Scientist: The target is an acyl carrier protein from Streptosporangiaceae, possibly just one domain of it, and the binder is an 83-residue minibinder.

Target sequence: MIVRIVPVHRFYGSSLVIRQQISEQVRQLILAQRISAEIREVPESASLTYDLGLDSLQLASLIAAIKEKIADMEFTPWYVDSGRNGQDTVGGLVDYIAERVVRTPADTVADQS

Starting binder: PTAEELERQMEELLRIGREIFAEIQDYIREMAREAAEGDEEELEDYLRFGDLVTRSTARGEVGAVRYYQRLIAEAEAEAAANN

Co-folded model of the target and the binder:
Amino acid sequence: MIVRIVPVHRFYGSSLVIRQQISEQVRQLILAQRISAEIREVPESASLTYDLGLDSLQLASLIAAIKEKIADMEFTPWYVDSGRNGQDTVGGLVDYIAERVVRTPADTVADQS
Amino acid sequence: PTAEELERQMEELLRIGREIFAEIQDYIREMAREAAEGDEEELEDYLRFGDLVTRSTARGEVGAVRYYQRLIAEAEAEAAANN
Repeated sequence: MIVRIVPVHRFYGSSLVIRQQISEQVRQLILAQRISAEIREVPESASLTYDLGLDSLQLASLIAAIKEKIADMEFTPWYVDSGRNGQDTVGGLVDYIAERVVRTPADTVADQS
Repeated sequence: PTAEELERQMEELLRIGREIFAEIQDYIREMAREAAEGDEEELEDYLRFGDLVTRSTARGEVGAVRYYQRLIAEAEAEAAANN
């Protein structure tokens, strides 16, 4: 089977602008997971597990939402590799997504006839 | 949201969580198997993480049930007060 990465929605602009769009969407999806009421902001340095307090089911729900609304891609390698050393940060997740979305500008150019 | 909608949300969350948990454990198992052939330190690290994820998932299921049971009770109380 050919493995393809298909963005769920189009992102426009420079790589920095695209990353910021992804960061904003990821932060909104995290807030939707009903984390502690005392947490009003989701800084990029925050660990999903240790700082934001997501349990494994909230994390699974977040991953499902990202796949549905941002990019249908595999997150298990990122989670295992980052979670092993406590580096499962919001910024790390955003970087992981952005690297795959930004690297597909060649696919976007190839769609032009 | 109604109590019935909240129960469906809880059940869907538990189902999704079990599916993703299975994917994560399969990945860890594969990585541990490969590490066992040459890197005992990596093997131990993967096994430790697999244990952590198993415990986190069990706690997450308990937490999700408690969270939704509180929301359901609140929704039922609101429905009764509006009657």

Where do they meet?

Colleague: Binder helices 1 and 2 lie across a mostly helical site. There the target offers hydrophobic L57, A60, I63, Y79 and V80, polar S56 and T76, and charged R34, D55, E74 and R84. Every structure here is predicted, and each verdict on binding is computed from those models rather than measured.

Scientist: The starting design is our running best. What happens with the binder replacements F49Y, V53Y and T57V?

Colleague: They are predicted to impair binding severely. On helix 2, F49 originally rests against target Y79, V80, G83 and R84, while V53 and T57 only graze the surface near target S56. The mutant has no reliable placement. The tyrosines may crowd the interface, but their effects aren't separated.

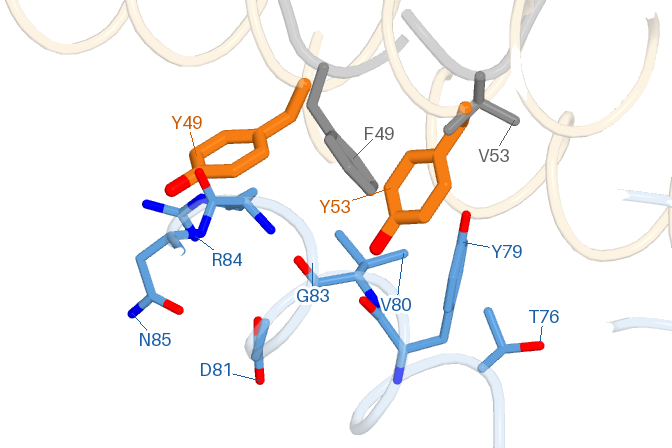
F49Y and V53Y overlaid on the earlier pose near target Y79, V80 and R84, with old side chains gray, new ones orange and target residues blue. These views use one predicted model apiece and draw its polar contacts as dashes; the text goes by what most predictions agree on, which may be fewer bonds.

Scientist: What about I20Y, S56H and A64I?

Colleague: That mutant scores far below the running best. Binder I20, on helix 1, fits against target A60 and I63, binder S56 hydrogen-bonds to target S56, and binder A64 skims target L57. Each replacement adds bulk, which may not fit, though the new arrangement is too uncertain to tell.

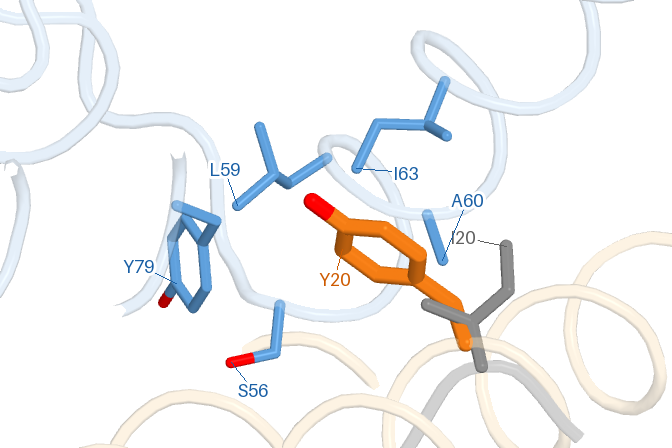
I20Y overlaid on the earlier pose, with target A60, I63 and Y79.

Scientist: And E23H, D45P and L52N?

Colleague: The predicted effect is strongly negative. Binder E23 sits near the like-charged target E74, D45 forms a salt bridge with target R84, and L52 brushes target Y50. No dependable complex emerges. Proline removes the bridging charge and may disrupt helix 2, perhaps outweighing any relief of repulsion.

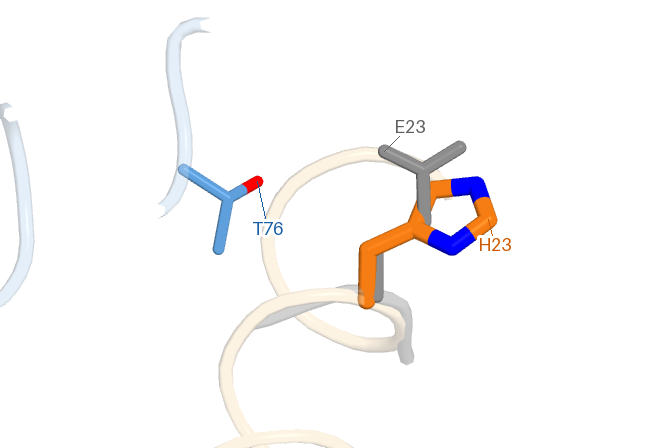
E23H superimposed on the earlier pose, beside target T76.

Scientist: How does Y27F fare alone?

Colleague: It is predicted to be highly deleterious. On helix 1, Y27 covers target T76, P77 and V80. Phenylalanine keeps the ring and drops only the hydroxyl, yet the binder's position becomes uncertain. That suggests a polar role for the hydroxyl, which the starting contacts don't reveal.

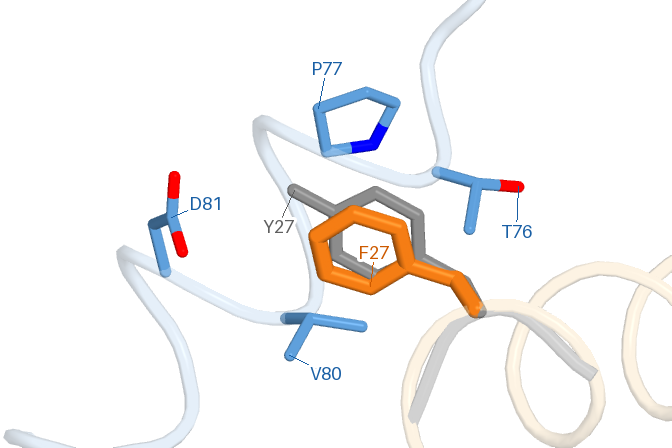
Y27F laid onto the earlier pose, near target T76, P77, V80 and D81.

Scientist: What comes of E23H, E42N and Y46W?

Colleague: Together they are predicted to impair binding greatly. Binder E42 pairs with the charge of target R84, while Y46 lies against target V80 and hydrogen-bonds to that same arginine. Losing both the charge and the hydroxyl could loosen this region, but there is no trustworthy model of the new contacts.

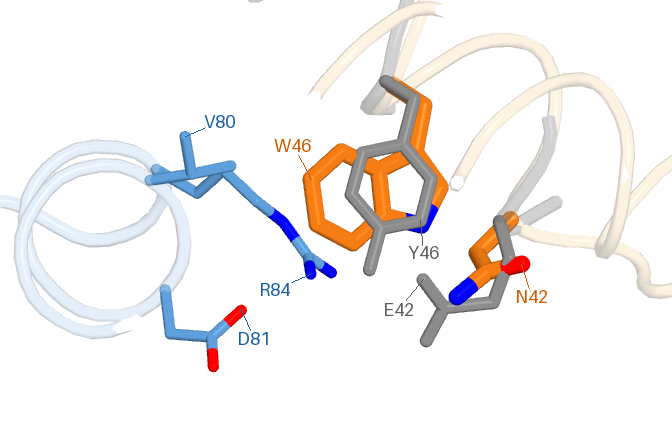
Y46W and E42N overlaid on the earlier pose, near target V80, D81 and R84.

Scientist: Take E42P, F49S and T57L.

Colleague: This combination scores far below the running best. It gives up E42's salt bridge to target R84 and F49's broad aromatic contact, and alters T57's light touch on target S56 and L57. The binding mode is unresolved. Serine may leave a hollow, and proline may strain the helix.

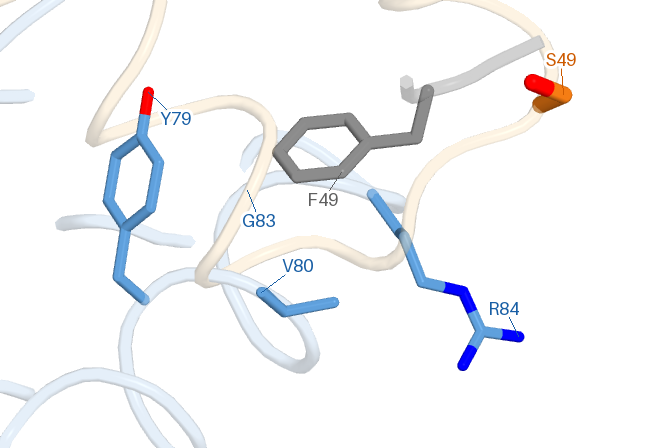
F49S superimposed on the earlier pose, with target Y79, V80, G83 and R84.

Scientist: What do I24L, Y27E and F49Y do?

Colleague: Their predicted effect is large and negative. Binder I24 meets target T76 and Y79, while Y27 and F49 both contact target V80. The mutant cannot be placed with confidence. Glutamate seems a poor match for that largely nonpolar patch, though any of the three could contribute.

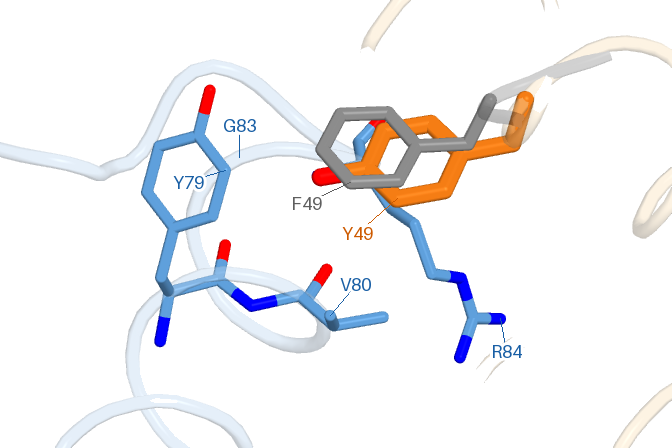
F49Y laid onto the earlier pose, with target Y79, V80, G83 and R84.

Scientist: And L14A by itself?

Colleague: It is predicted to be strongly deleterious. L14, on helix 1, makes only glancing contact with target L57, yet alanine leaves the complex poorly defined. The contacts don't explain so large an effect.

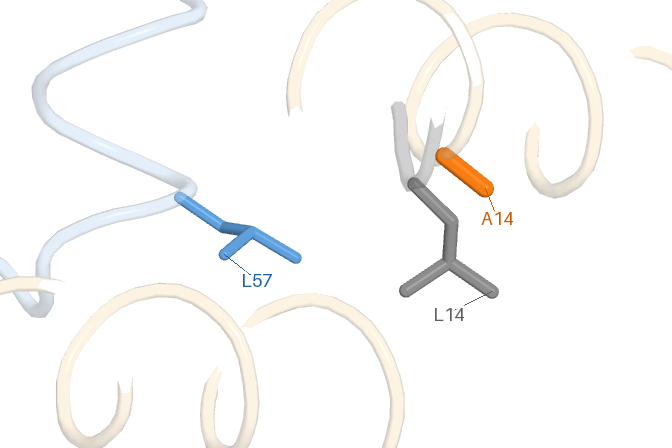
L14A overlaid on the earlier pose, beside target L57.

Scientist: How about L13F, L14Q and T57I?

Colleague: These are predicted to impair binding sharply. All three surround target L57: binder L13 leans on it, and L14 and T57 just reach it. Reshaping that cluster may spoil the fit, but the mutant's geometry is too uncertain to show how.

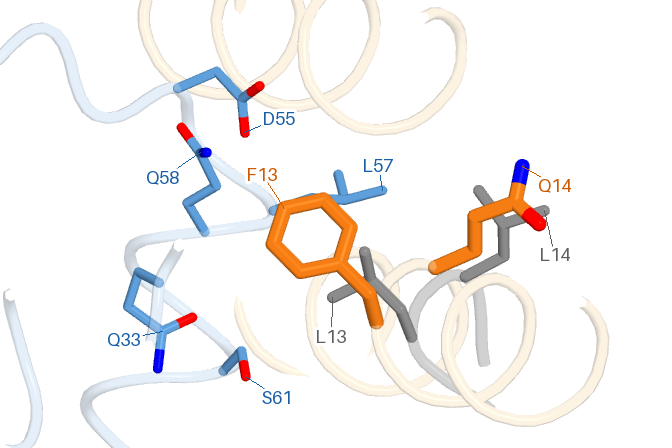
L13F and L14Q superimposed on the earlier pose, near target L57, Q58 and S61.

Scientist: What is the result of L14K, E23D and Y46H?

Colleague: The mutant scores below the running best, which is still the starting design. Binder K14 has no consistent target contact, and D23 grazes target T76 instead of sitting near target E74. H46 still meets target R84 but lacks tyrosine's hydrogen bond and its contact with target V80, which may account for the decline.

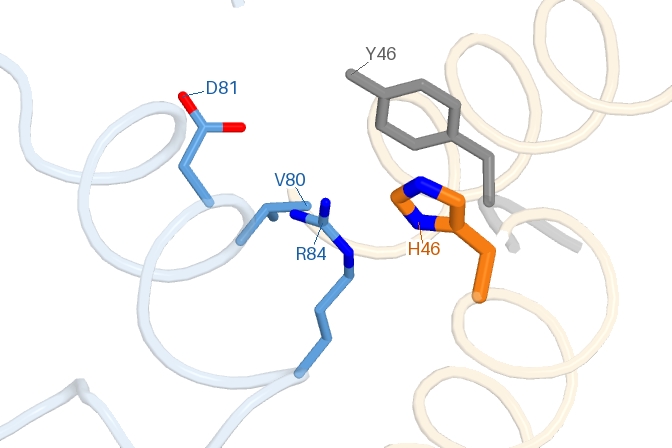
Y46H with target V80, D81 and R84.

Scientist: Consider G17D, D45E and Y46R.

Colleague: The predicted effect is heavily negative. Binder G17 lies just within reach of target L57 and A60, and D45 and Y46 both engage target R84. With no credible new pose, I can only infer that aspartate suits the nonpolar patch poorly and that the new arginine repels the target's.

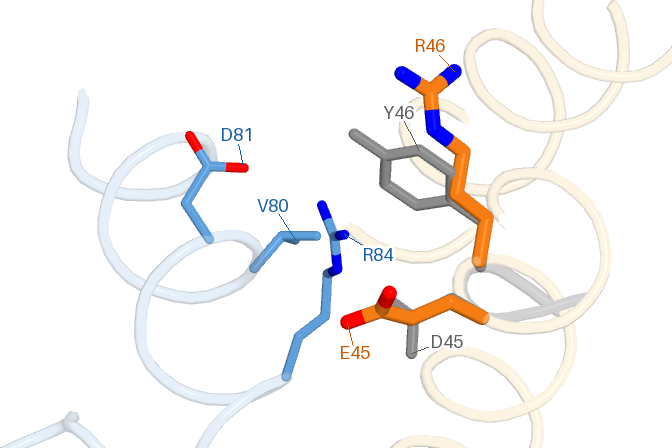
Y46R and D45E laid onto the earlier pose, near target V80, D81 and R84.

Scientist: What does E41A do?

Colleague: It is predicted to improve binding, and this mutant becomes the running best. Neither glutamate nor alanine at this helix 2 position has a lasting target contact. Elsewhere, binder Y46 gains a hydrogen bond to target D81. Alanine might steady the helix in an acidic stretch, so any benefit appears indirect.

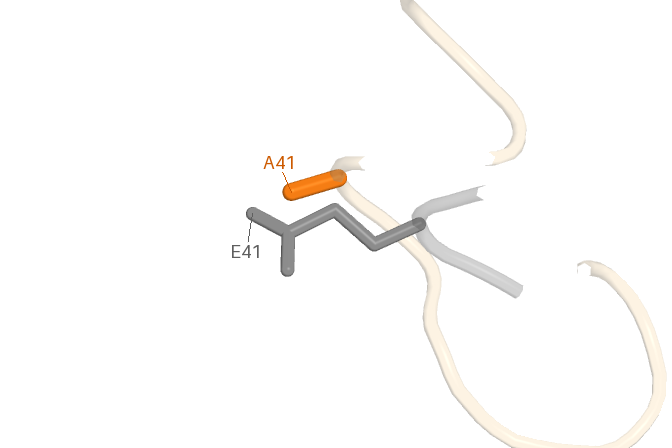
E41A, with no target residue close enough to be drawn.

Scientist: With E41A carried forward, what about I20Y, E23T and S56Y?

Colleague: They are predicted to be severely deleterious. Binder I20 contacts target A60, E23 remains near target E74, and binder S56 hydrogen-bonds to target S56, including its backbone. No convincing placement survives. As with the earlier large rings at binder positions 20 and 56, crowding is plausible.

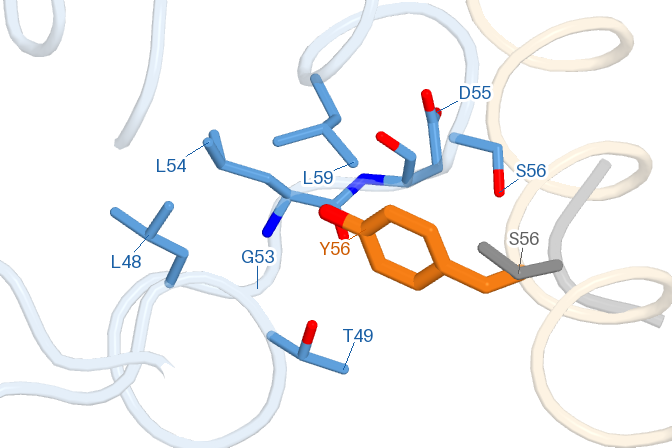
S56Y overlaid on the earlier pose, near target L54, D55, S56 and L59.

Scientist: And I20V, G63R and A64H?

Colleague: This mutant scores above the running best and takes its place. Binder V20 keeps the contact with target A60. Two helix 2 positions that lacked stable partners now have them: R63 forms a salt bridge with target D55, and H64 hydrogen-bonds to that aspartate while resting against target I35, L57 and Q58. Binder Y67 shifts from target R34 to I35. Engaging the acidic loop residue probably helps, though the replacements share the credit.

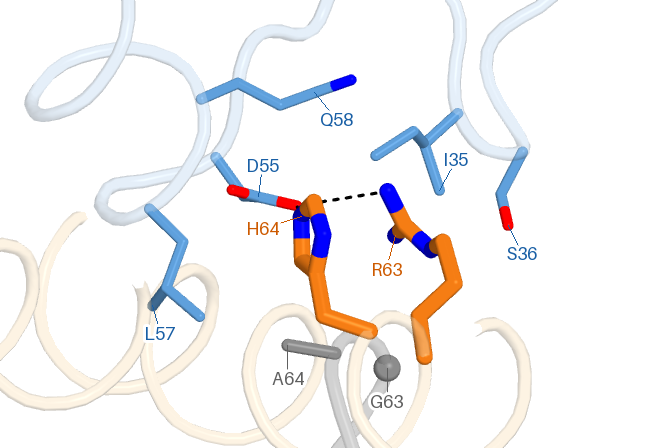
A64H and G63R with target I35, D55, L57 and Q58.

Scientist: Keeping the rest of that design, what happens with R63N?

Colleague: It is predicted to impair binding drastically. Asparagine is shorter and uncharged, so it cannot reproduce the salt bridge to target D55, and the modelled complex becomes unreliable. This single replacement suggests that arginine's charge or reach matters here.

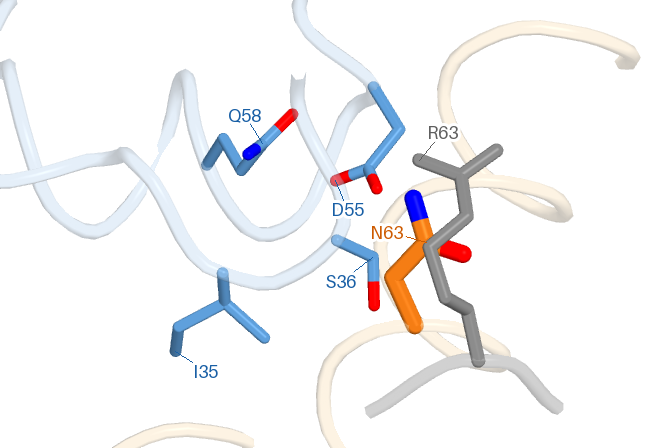
R63N superimposed on the earlier pose, near target I35, S36, D55 and Q58.

Scientist: How do E23D, H64D and Y67D fare?

Colleague: The mutant scores far below the running best. In that design, binder E23 hydrogen-bonds to target T76, H64 does so to target D55, and both H64 and Y67 touch target I35. The new contacts can't be established, but aspartates would remove the ring surfaces and could repel target D55.

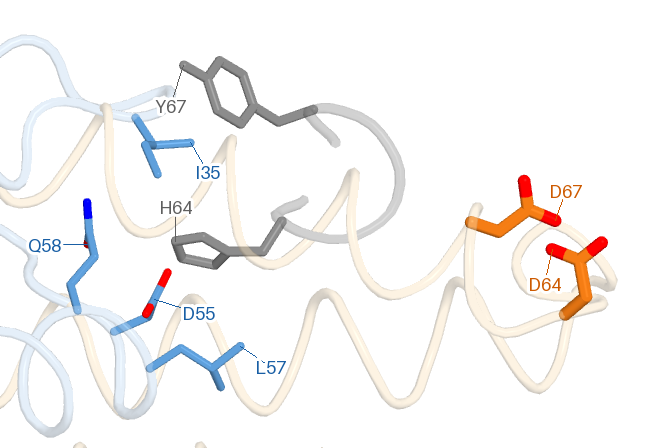
H64D and Y67D laid onto the earlier pose, near target I35, D55, L57 and Q58.

Scientist: What about G17A, V53I and T57F?

Colleague: They are predicted to be beneficial, and all three join the running best. Faint contacts become fuller: A17 settles against target L57, and I53 meets target Y79 while making a backbone hydrogen bond to target S56. F57 trades threonine's hydrogen bond to target S56 for packing against target S56 and L57.

Elsewhere, binder V20, F21 and I24 gain contacts with target I63, S56 and T76, respectively. Binder L13 and I16 lose theirs with target L57 and A60, and Y27 loses a hydrogen bond to target D81. Fuller hydrophobic packing plausibly outweighs those losses, though no replacement is isolated.

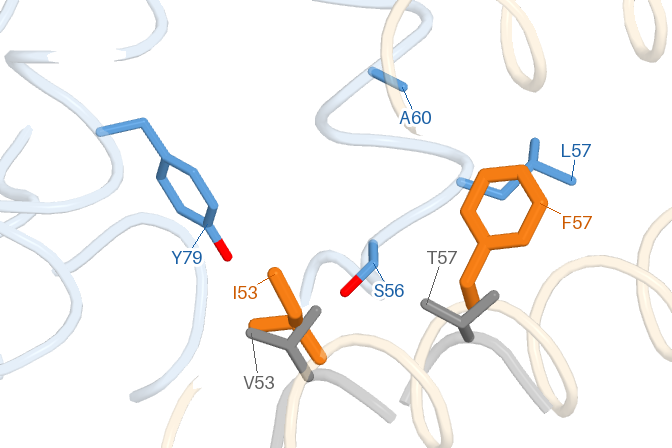
T57F and V53I with target S56, L57, A60 and Y79.

Scientist: And A17V on that background?

Colleague: The predicted effect is strongly negative. Binder A17 contacts target L57, whereas valine also reaches target A60 and S61. Farther away, binder R48 loses its hydrogen bond to the backbone of target R84. The branched side chain may wedge into a tight space and shift the binder, so touching more residues need not mean a better fit.

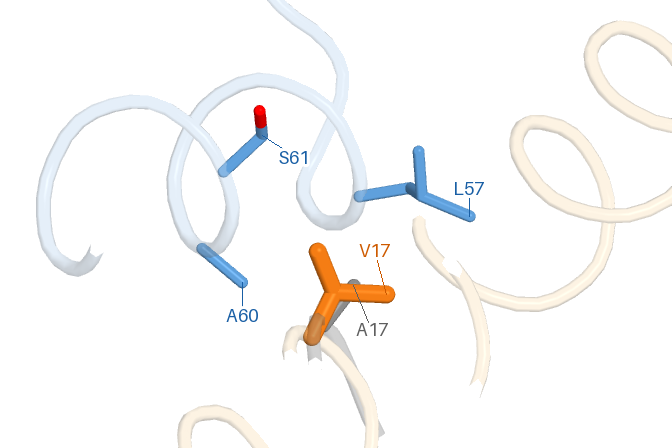
A17V with target L57, A60 and S61.

Scientist: Which design is best overall?

Colleague: The one carrying G17A, I20V, E41A, V53I, T57F, G63R and A64H. It scores far above the start, and its interface is predicted with confidence.

Final sequence: PTAEELERQMEELLRIAREVFAEIQDYIREMAREAAEGDEAELEDYLRFGDLITRSFARGEVRHVRYYQRLIAEAEAEAAANN

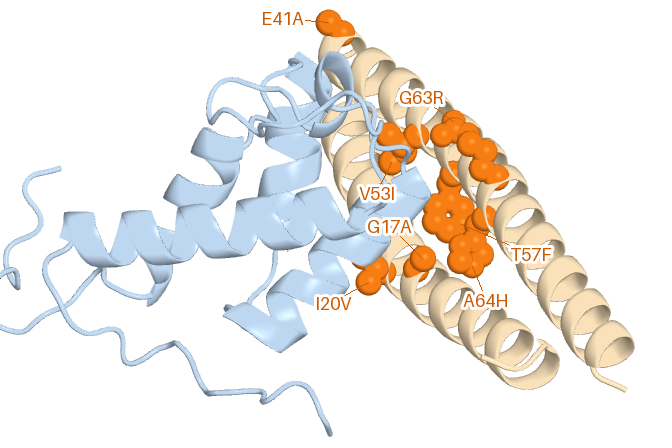
The whole final complex, with the target pale blue, the binder pale orange and side chains that differ from the start as orange spheres.

Scientist: So what does this target want from a binder?

Colleague: The predictions favor closely fitted hydrophobic side chains flanked by complementary charges. Binder I24, Y27, I28, Y46, F49 and I53 cover the target's T76, P77, Y79 and V80 patch, with tyrosine preferred to phenylalanine at 27. Binder A17, V20, F21 and F57 fit along target S56, L57, A60 and I63, and the small binder S56 supplies hydrogen bonds.

At one end, target R84 is met by the binder's acidic D45 and by hydrogen bonds from Y46 and R48. At the other, target D55 pairs with binder R63. H64 arrives alongside that arginine, but isn't among the final model's main contacts. At the binder's margins, alanine is favored over glutamate at 41, and leucine over alanine at 14.

The predictions argue against valine at binder position 17 and asparagine at 63. More tentatively, because those replacements come in groups, they disfavor large rings at 20 and 56, prolines in helix 2, acidic residues facing target D55, and giving up Y46 or F49.